# Reshaping a nanobody against a histidine phosphatase family protein

The target, a histidine phosphatase family protein from Kineosporiaceae: MNPPSRGVRVLLWRHGRTAYNHTNRWQGQLDADLDDVGREQAARAAEVLAKQVAGVPVHLVASDLRRAADTAAALSALVGLEPVLDRRLREIDAGAWEGLTRAEIADAGMRDELDAWARGEDVRIGRTGERRSEVGLRGAQAVAEHVRAVPEGGTLVVAAHGGLLRGAVLTLLGLDPAAWNVFGGLGNCAWAELSVRVDVASGGAPVDGSWRLIRYNVSAVDY

The starting binder, a nanobody (VHH): EVQLVESGGGVVQPGGSLRLSCAASGFTISSYLMSWVRQAPGKGPEWVSSIMFGGNFKLYADSVKGRFTISRDNSKNTLYLQMNSLRPEDTALYYCARDVVPGKDLYFTYSSQGTLVTVSS

Predicted structure:
Amino acid sequence: MNPPSRGVRVLLWRHGRTAYNHTNRWQGQLDADLDDVGREQAARAAEVLAKQVAGVPVHLVASDLRRAADTAAALSALVGLEPVLDRRLREIDAGAWEGLTRAEIADAGMRDELDAWARGEDVRIGRTGERRSEVGLRGAQAVAEHVRAVPEGGTLVVAAHGGLLRGAVLTLLGLDPAAWNVFGGLGNCAWAELSVRVDVASGGAPVDGSWRLIRYNVSAVDY
Amino acid sequence: EVQLVESGGGVVQPGGSLRLSCAASGFTISSYLMSWVRQAPGKGPEWVSSIMFGGNFKLYADSVKGRFTISRDNSKNTLYLQMNSLRPEDTALYYCARDVVPGKDLYFTYSSQGTLVTVSS
Repeated sequence: MNPPSRGVRVLLWRHGRTAYNHTNRWQGQLDADLDDVGREQAARAAEVLAKQVAGVPVHLVASDLRRAADTAAALSALVGLEPVLDRRLREIDAGAWEGLTRAEIADAGMRDELDAWARGEDVRIGRTGERRSEVGLRGAQAVAEHVRAVPEGGTLVVAAHGGLLRGAVLTLLGLDPAAWNVFGGLGNCAWAELSVRVDVASGGAPVDGSWRLIRYNVSAVDY
Repeated sequence: EVQLVESGGGVVQPGGSLRLSCAASGFTISSYLMSWVRQAPGKGPEWVSSIMFGGNFKLYADSVKGRFTISRDNSKNTLYLQMNSLRPEDTALYYCARDVVPGKDLYFTYSSQGTLVTVSS
């Protein structure tokens, strides 16, 4: 008897800390580097993830922003794989908010937009940036596309950003963007675990309704 | 062997409606994210709308939200764009595309030949 679908494990891994995280500044698509704490976080998380994928095929993917690519590199060193870089996995383009604190955004005349965003409204941030729904769509598409490339019994590992990954999870699960604030933010180097079934006959297309959130906000310190 | 063929473009007055179609062959549209992209004269491509594989999740550009509706008919392997309350700024060559998402550096892997929509009095 031939199974009509197969399971794929997906690990969605937020990058390590940067100076912007430490000082509560919006990063968006600014290409900030990991700080020393972030590099240590990445190394510790990579050790845990390498054990979790030991003995199975791994497809390793990362945002092309340095903080995410460098986080993925810690796992690359342990599993002997180069990450596939994918710009669709970049953090939300925050437009005019990039580099600013919440107070600086408000003082720049963007308080109403900041308040709408904080309430969970799907507003275009930073005047010229993205909406949460747009980020979720591109993140979900990238994850679903890479799932097709995962061999049987394998695991997809995606190193990316907190906003991108939360939006992708919501979108893959079929949840309205208004549910964004129901999910807590992923910690630096924390990950979410999903499972999905894929249809072998359609080239590994995700089976509708088969995405499951198994764990959310898992940290290396839990091990 | 992947092909996308658009139809339904034409000349229409402001406030009018058109329905664009995109017949796909070489793949099953319900298994992929499908999008409409347009290119106005003298401008770069603009993402218009997407419909996610496997579901009814749909998303629209700010400029068309409330006026355009994306849909598909899986039995005909065809994607649609219903365009209502058309404006002169909707004048463009319209393409359907697979796996195209919104972004500043818009690009697509598979492009159709497009269908021209002209909105003018």

Residues are numbered sequentially along each chain, without an antibody numbering scheme. The site is largely helical. Binder L33, M52, F53, F57 and L59 cover a mostly nonpolar patch that includes target L137, A140, A144 and T171. Around it, binder D62 pairs with target R124 and R131, binder K104 with target D93, and binder D105 with target R87.

Every structure here is a computed model, and every binding outcome is a prediction rather than a measurement.

## Trial 1: K104H

Problem: What happens when K104H puts histidine in place of a binder lysine?

Solution: The design ranks worse. K104 forms a salt bridge with target D93, whereas the shorter, mostly neutral histidine only grazes target R87 and R138. The bridge from binder D105 to target R87 also disappears, so losing two charge pairs probably explains the drop.

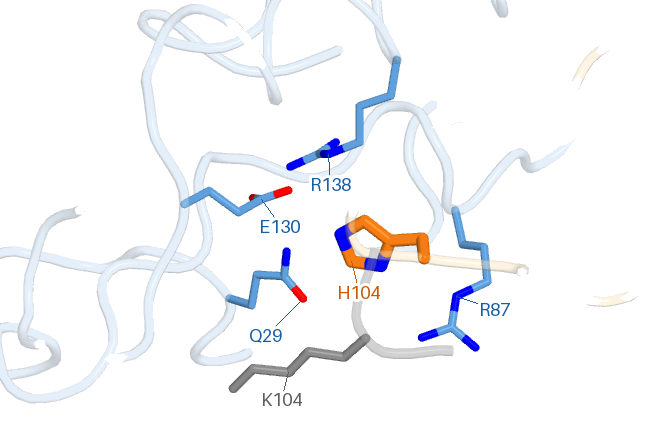
K104H near target R87 and R138, with the old binder laid onto the new pose, the old side chain gray, the new one orange and target residues blue. The close-ups each come from a single predicted structure, whose polar contacts are dashed; only those that persist from model to model count as bonds in the text.

## Trial 2: V100L/G103S/D105S

Problem: How does the binder's third variable loop respond to V100L/G103S/D105S?

Solution: By the model, binding becomes far less likely. V100 and G103 have no stable target contacts beforehand, but D105 rests against target R87 and pairs with its charge. Serine cannot keep that salt bridge, although the variant has no reliable pose and no single replacement can be blamed.

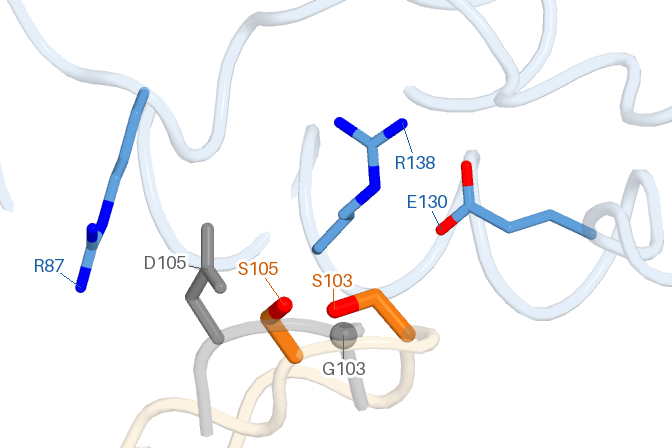
G103S and D105S with target R87, E130 and R138.

## Trial 3: S50F

Problem: What does S50F, from a small side chain to a large aromatic one, do?

Solution: It ranks far worse. Binder S50 just reaches target L137, and with phenylalanine the complex cannot be modeled confidently. The ring may be too bulky for this position.

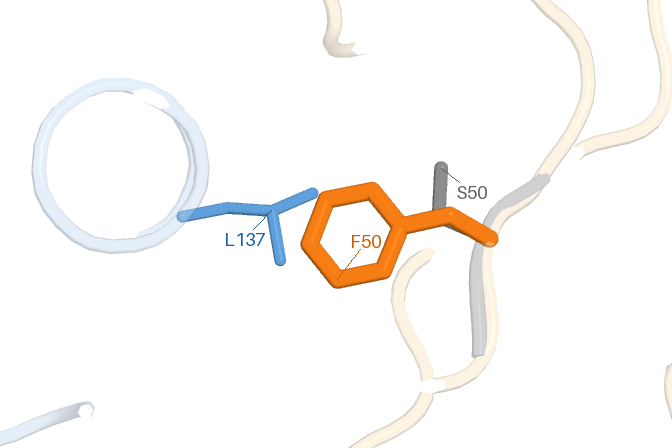
S50F beside target L137, with the variant laid onto the earlier design's pose.

## Trial 4: F53I/P102D/D105F

Problem: How does F53I/P102D/D105F, at three contacting positions, compare with the incumbent?

Solution: The variant is far less likely to bind, by the model. In the incumbent, F53 lies against target A144 and P206, P102 against target E134 and L137, and D105 pairs with target R87. No dependable pose emerges for the variant. Placing an acid near target E134, removing the salt bridge and losing the ring at binder position 53 could each contribute.

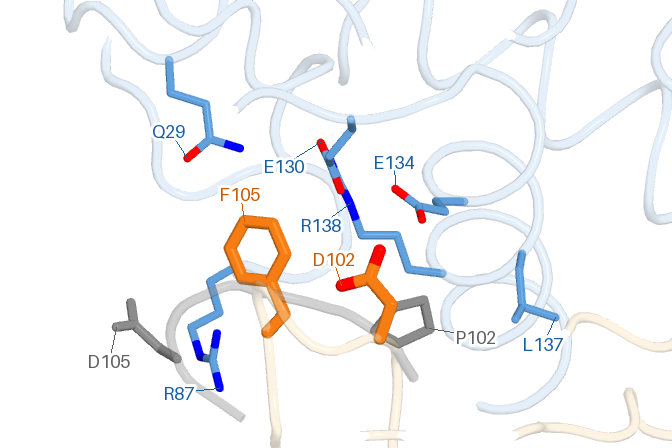
P102D and D105F among target residues including R87, E134, L137 and R138.

## Trial 5: M52L/Y107E/F108L

Problem: Where does M52L/Y107E/F108L, replacing a methionine and two aromatics, leave the design?

Solution: It ranks worse. M52 touches target L137, A140 and T171, while leucine keeps only L137 and T171. Binder positions 107 and 108 have no lasting target contact before or after, and binder V101 loses target R88. Thinner packing may matter, but the three effects cannot be separated.

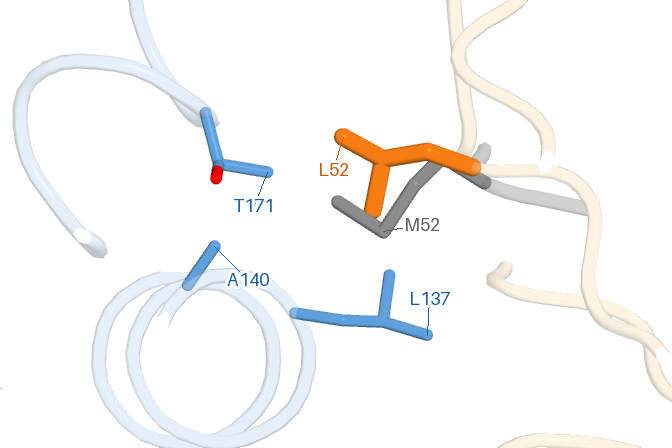
M52L with target L137, A140 and T171.

## Trial 6: Y107P

Problem: What follows when Y107P introduces a backbone-restricting proline?

Solution: The ranking is essentially unchanged, so the starting design remains the incumbent. Neither residue steadily engages the target, which may explain the tolerance. Elsewhere, binder D99 gains packing against target Q141 as binder V101 loses target R88.

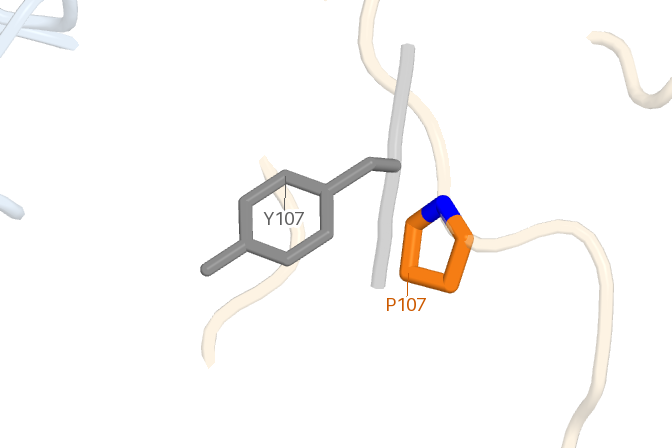
Y107P, with no target residue close enough to draw.

## Trial 7: N56G/F57P/T109A

Problem: How does the nanobody fare with N56G/F57P/T109A?

Solution: It ranks far below the incumbent. Of the original three residues, only F57 holds steady contacts, with target L137 and T171. The variant's placement is uncertain. Losing that aromatic cover is a plausible cause, as is a loop reshaped by adjacent glycine and proline.

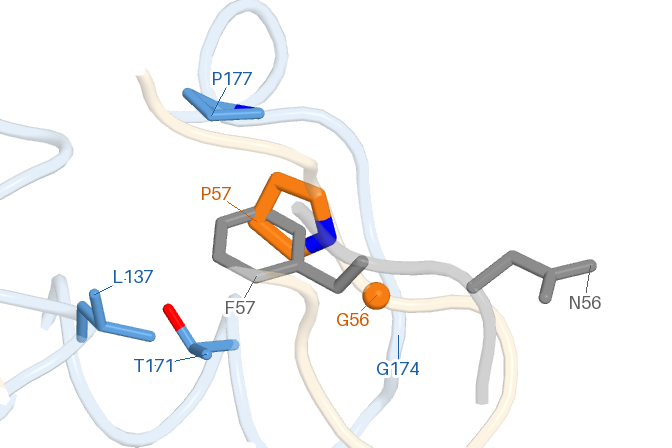
F57P and N56G with target L137, T171, G174 and P177.

## Trial 8: Y32H

Problem: What is the effect of Y32H, which exchanges one polar ring for a smaller one?

Solution: The design ranks better and becomes the incumbent. Y32 leans on target R148 and hydrogen-bonds to it, while histidine only brushes it. These contacts do not explain the gain.

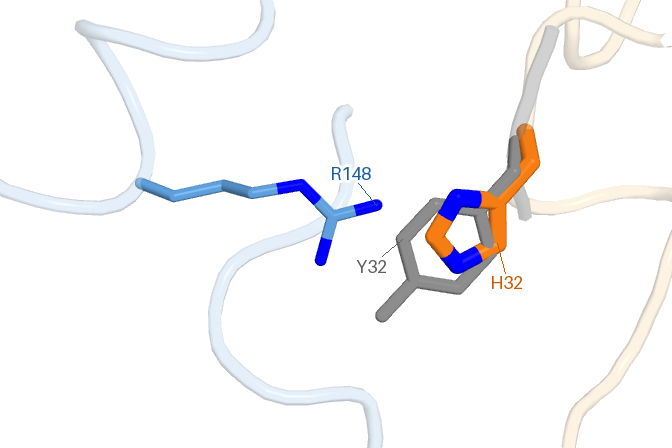
Y32H beside target R148.

## Trial 9: N56I

Problem: With H32 carried forward, what does the polar-to-nonpolar replacement N56I do?

Solution: The model makes binding less likely. Neither side chain keeps a target contact. Binder D99 gains packing against target Q141, but binder S31 loses its backbone hydrogen bond to target R148, suggesting an indirect cost.

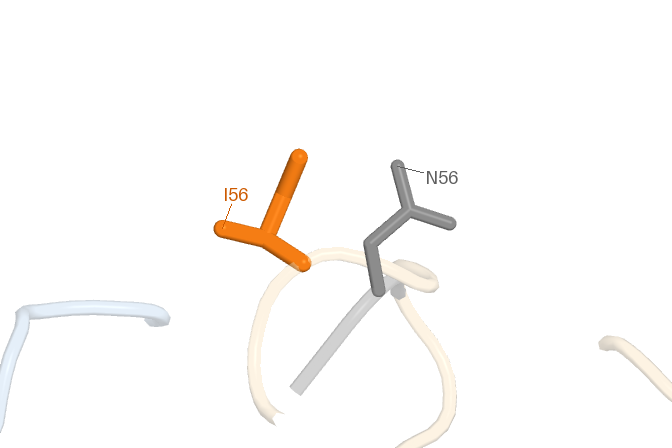
N56I, with no target residue within drawing distance.

## Trial 10: V100L

Problem: How does V100L behave on its own?

Solution: It ranks far worse. Valine has no persistent target contact and leucine merely skims target Q141, so the contacts explain little. The β-branched valine may support the loop's shape. This replacement could also have contributed to the drop in trial 2.

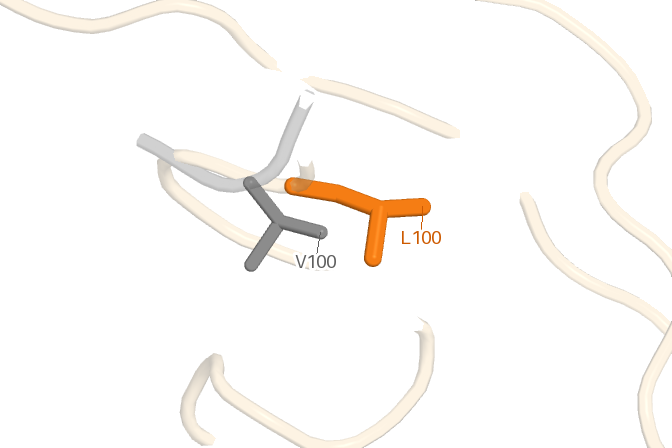
V100L, with no target residue near enough to show.

## Trial 11: L33T/N56I/G103V

Problem: What comes of combining three β-branched residues in L33T/N56I/G103V?

Solution: The variant is more likely to bind, by the model, and takes over as incumbent. L33 lies against target L137 and Q141, whereas threonine hydrogen-bonds to Q141. V103 nestles against target R87 and R138, where glycine has no steady contact, and binder K104 gains a backbone hydrogen bond to R87.

Binder position 56 still makes no stable contact. Since N56I alone ranks worse, the benefit probably involves one or both of its companions.

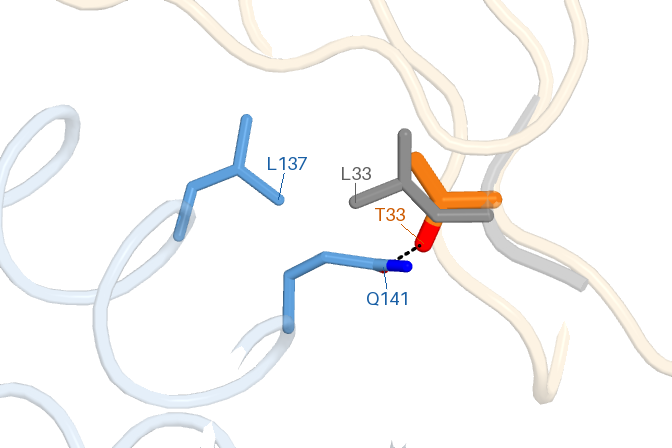
L33T with target L137 and Q141.

## Trial 12: M52L/L106V/Y107D

Problem: How does this incumbent respond to M52L/L106V/Y107D?

Solution: It ranks better, and all three replacements carry forward. Binder position 52 shifts from target L137 and T171 to A140. V106 lightly touches target R87, where leucine has no steady contact, and binder position 107 remains disengaged.

Nearby, binder S50, F53 and V103 gain packing against target L137, L172 and R88, respectively. Binder Y60 loses its backbone hydrogen bond to target R131, and binder P102 leaves target E134 and L137. The interface seems to resettle as a whole. M52L also appears in the lower-ranking trial 5, so it cannot take the credit alone.

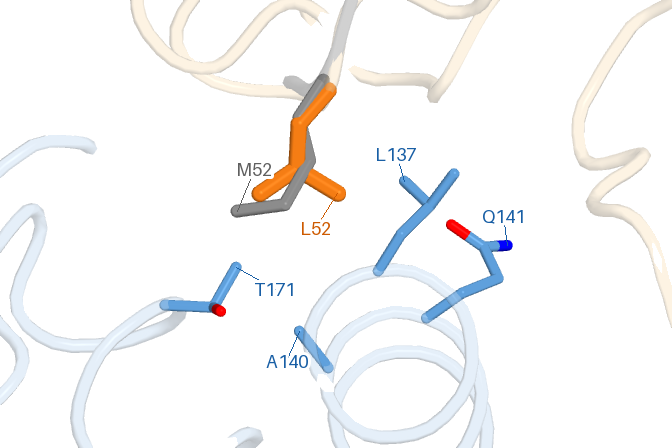
M52L with target L137, A140, Q141 and T171.

## Trial 13: K104E

Problem: What does reversing a charge with K104E do?

Solution: Predicted binding becomes far less likely. Lysine provides packing and a salt bridge with target D93, plus a backbone hydrogen bond to target R87. Glutamate trades these for a salt bridge with R87.

Binder L52 picks up target L137 and T171, and binder Y60 regains target R131, but binder S50 loses target L137 and binder V103 loses target R87 and R88. Together with K104H, this suggests that pairing with target D93 helps seat the loop.

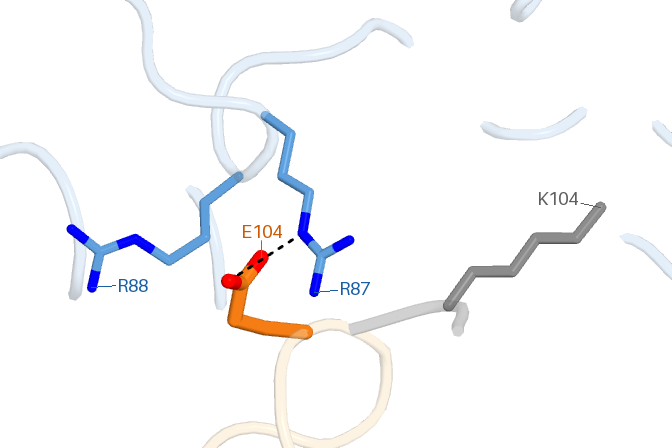
K104E near target R87 and R88, with the old binder laid onto the new pose.

## Trial 14: S31M/H32Y/K104R

Problem: How does S31M/H32Y/K104R fare, enlarging a serine, restoring a tyrosine and exchanging basic residues?

Solution: It ranks far worse. In the incumbent, S31 makes a backbone hydrogen bond to target R148, H32 grazes the same residue, and K104 engages target D93 and R87. The variant yields no trustworthy pose. Undoing the favorable Y32H may contribute, but arginine's own effect is not isolated.

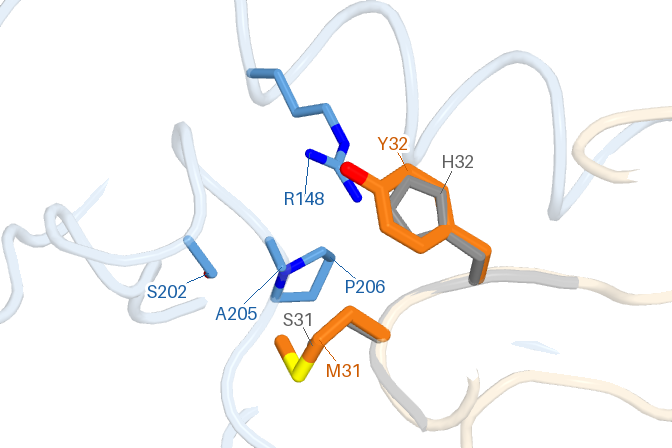
S31M and H32Y near target R148, S202, A205 and P206, with the variant laid onto the earlier design's pose.

## The final design and what the target favors

The best design comes from trial 12 and carries Y32H/L33T/M52L/N56I/G103V/L106V/Y107D. It ranks far better than the start, with a confidently predicted interface.

Its sequence: EVQLVESGGGVVQPGGSLRLSCAASGFTISSHTMSWVRQAPGKGPEWVSSILFGGIFKLYADSVKGRFTISRDNSKNTLYLQMNSLRPEDTALYYCARDVVPVKDVDFTYSSQGTLVTVSS

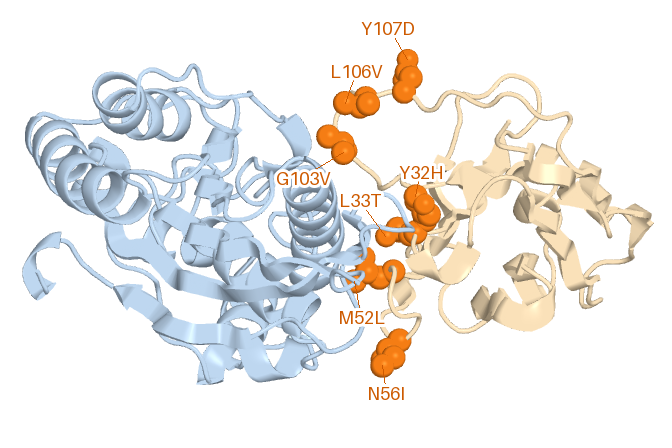
The whole final complex, with the target pale blue, the binder pale orange and side chains that differ from the start as orange spheres.

The predictions favor nonpolar cover at the center: binder L52 on target A140, F53 on target A144, L172 and P206, and F57 and L59 around target L137. Beside these, binder T33 and D99 offer hydrogen bonds to target Q141, while compact valines at binder 101 and 103 meet target L137 and R138, and R87 and R88, respectively.

At the rim, the favored design has complementary charges: binder K104 for target D93, binder D105 for target R87, and binder D62 for target R124 and R131. Near target R148, histidine is preferred to tyrosine at binder 32.

In the binder, the predictions argue against phenylalanine at 50, leucine at 100, and histidine or glutamate at 104. Removing the rings at 53 and 57 or the acid at 105 also looks risky, though that evidence comes only from combined replacements.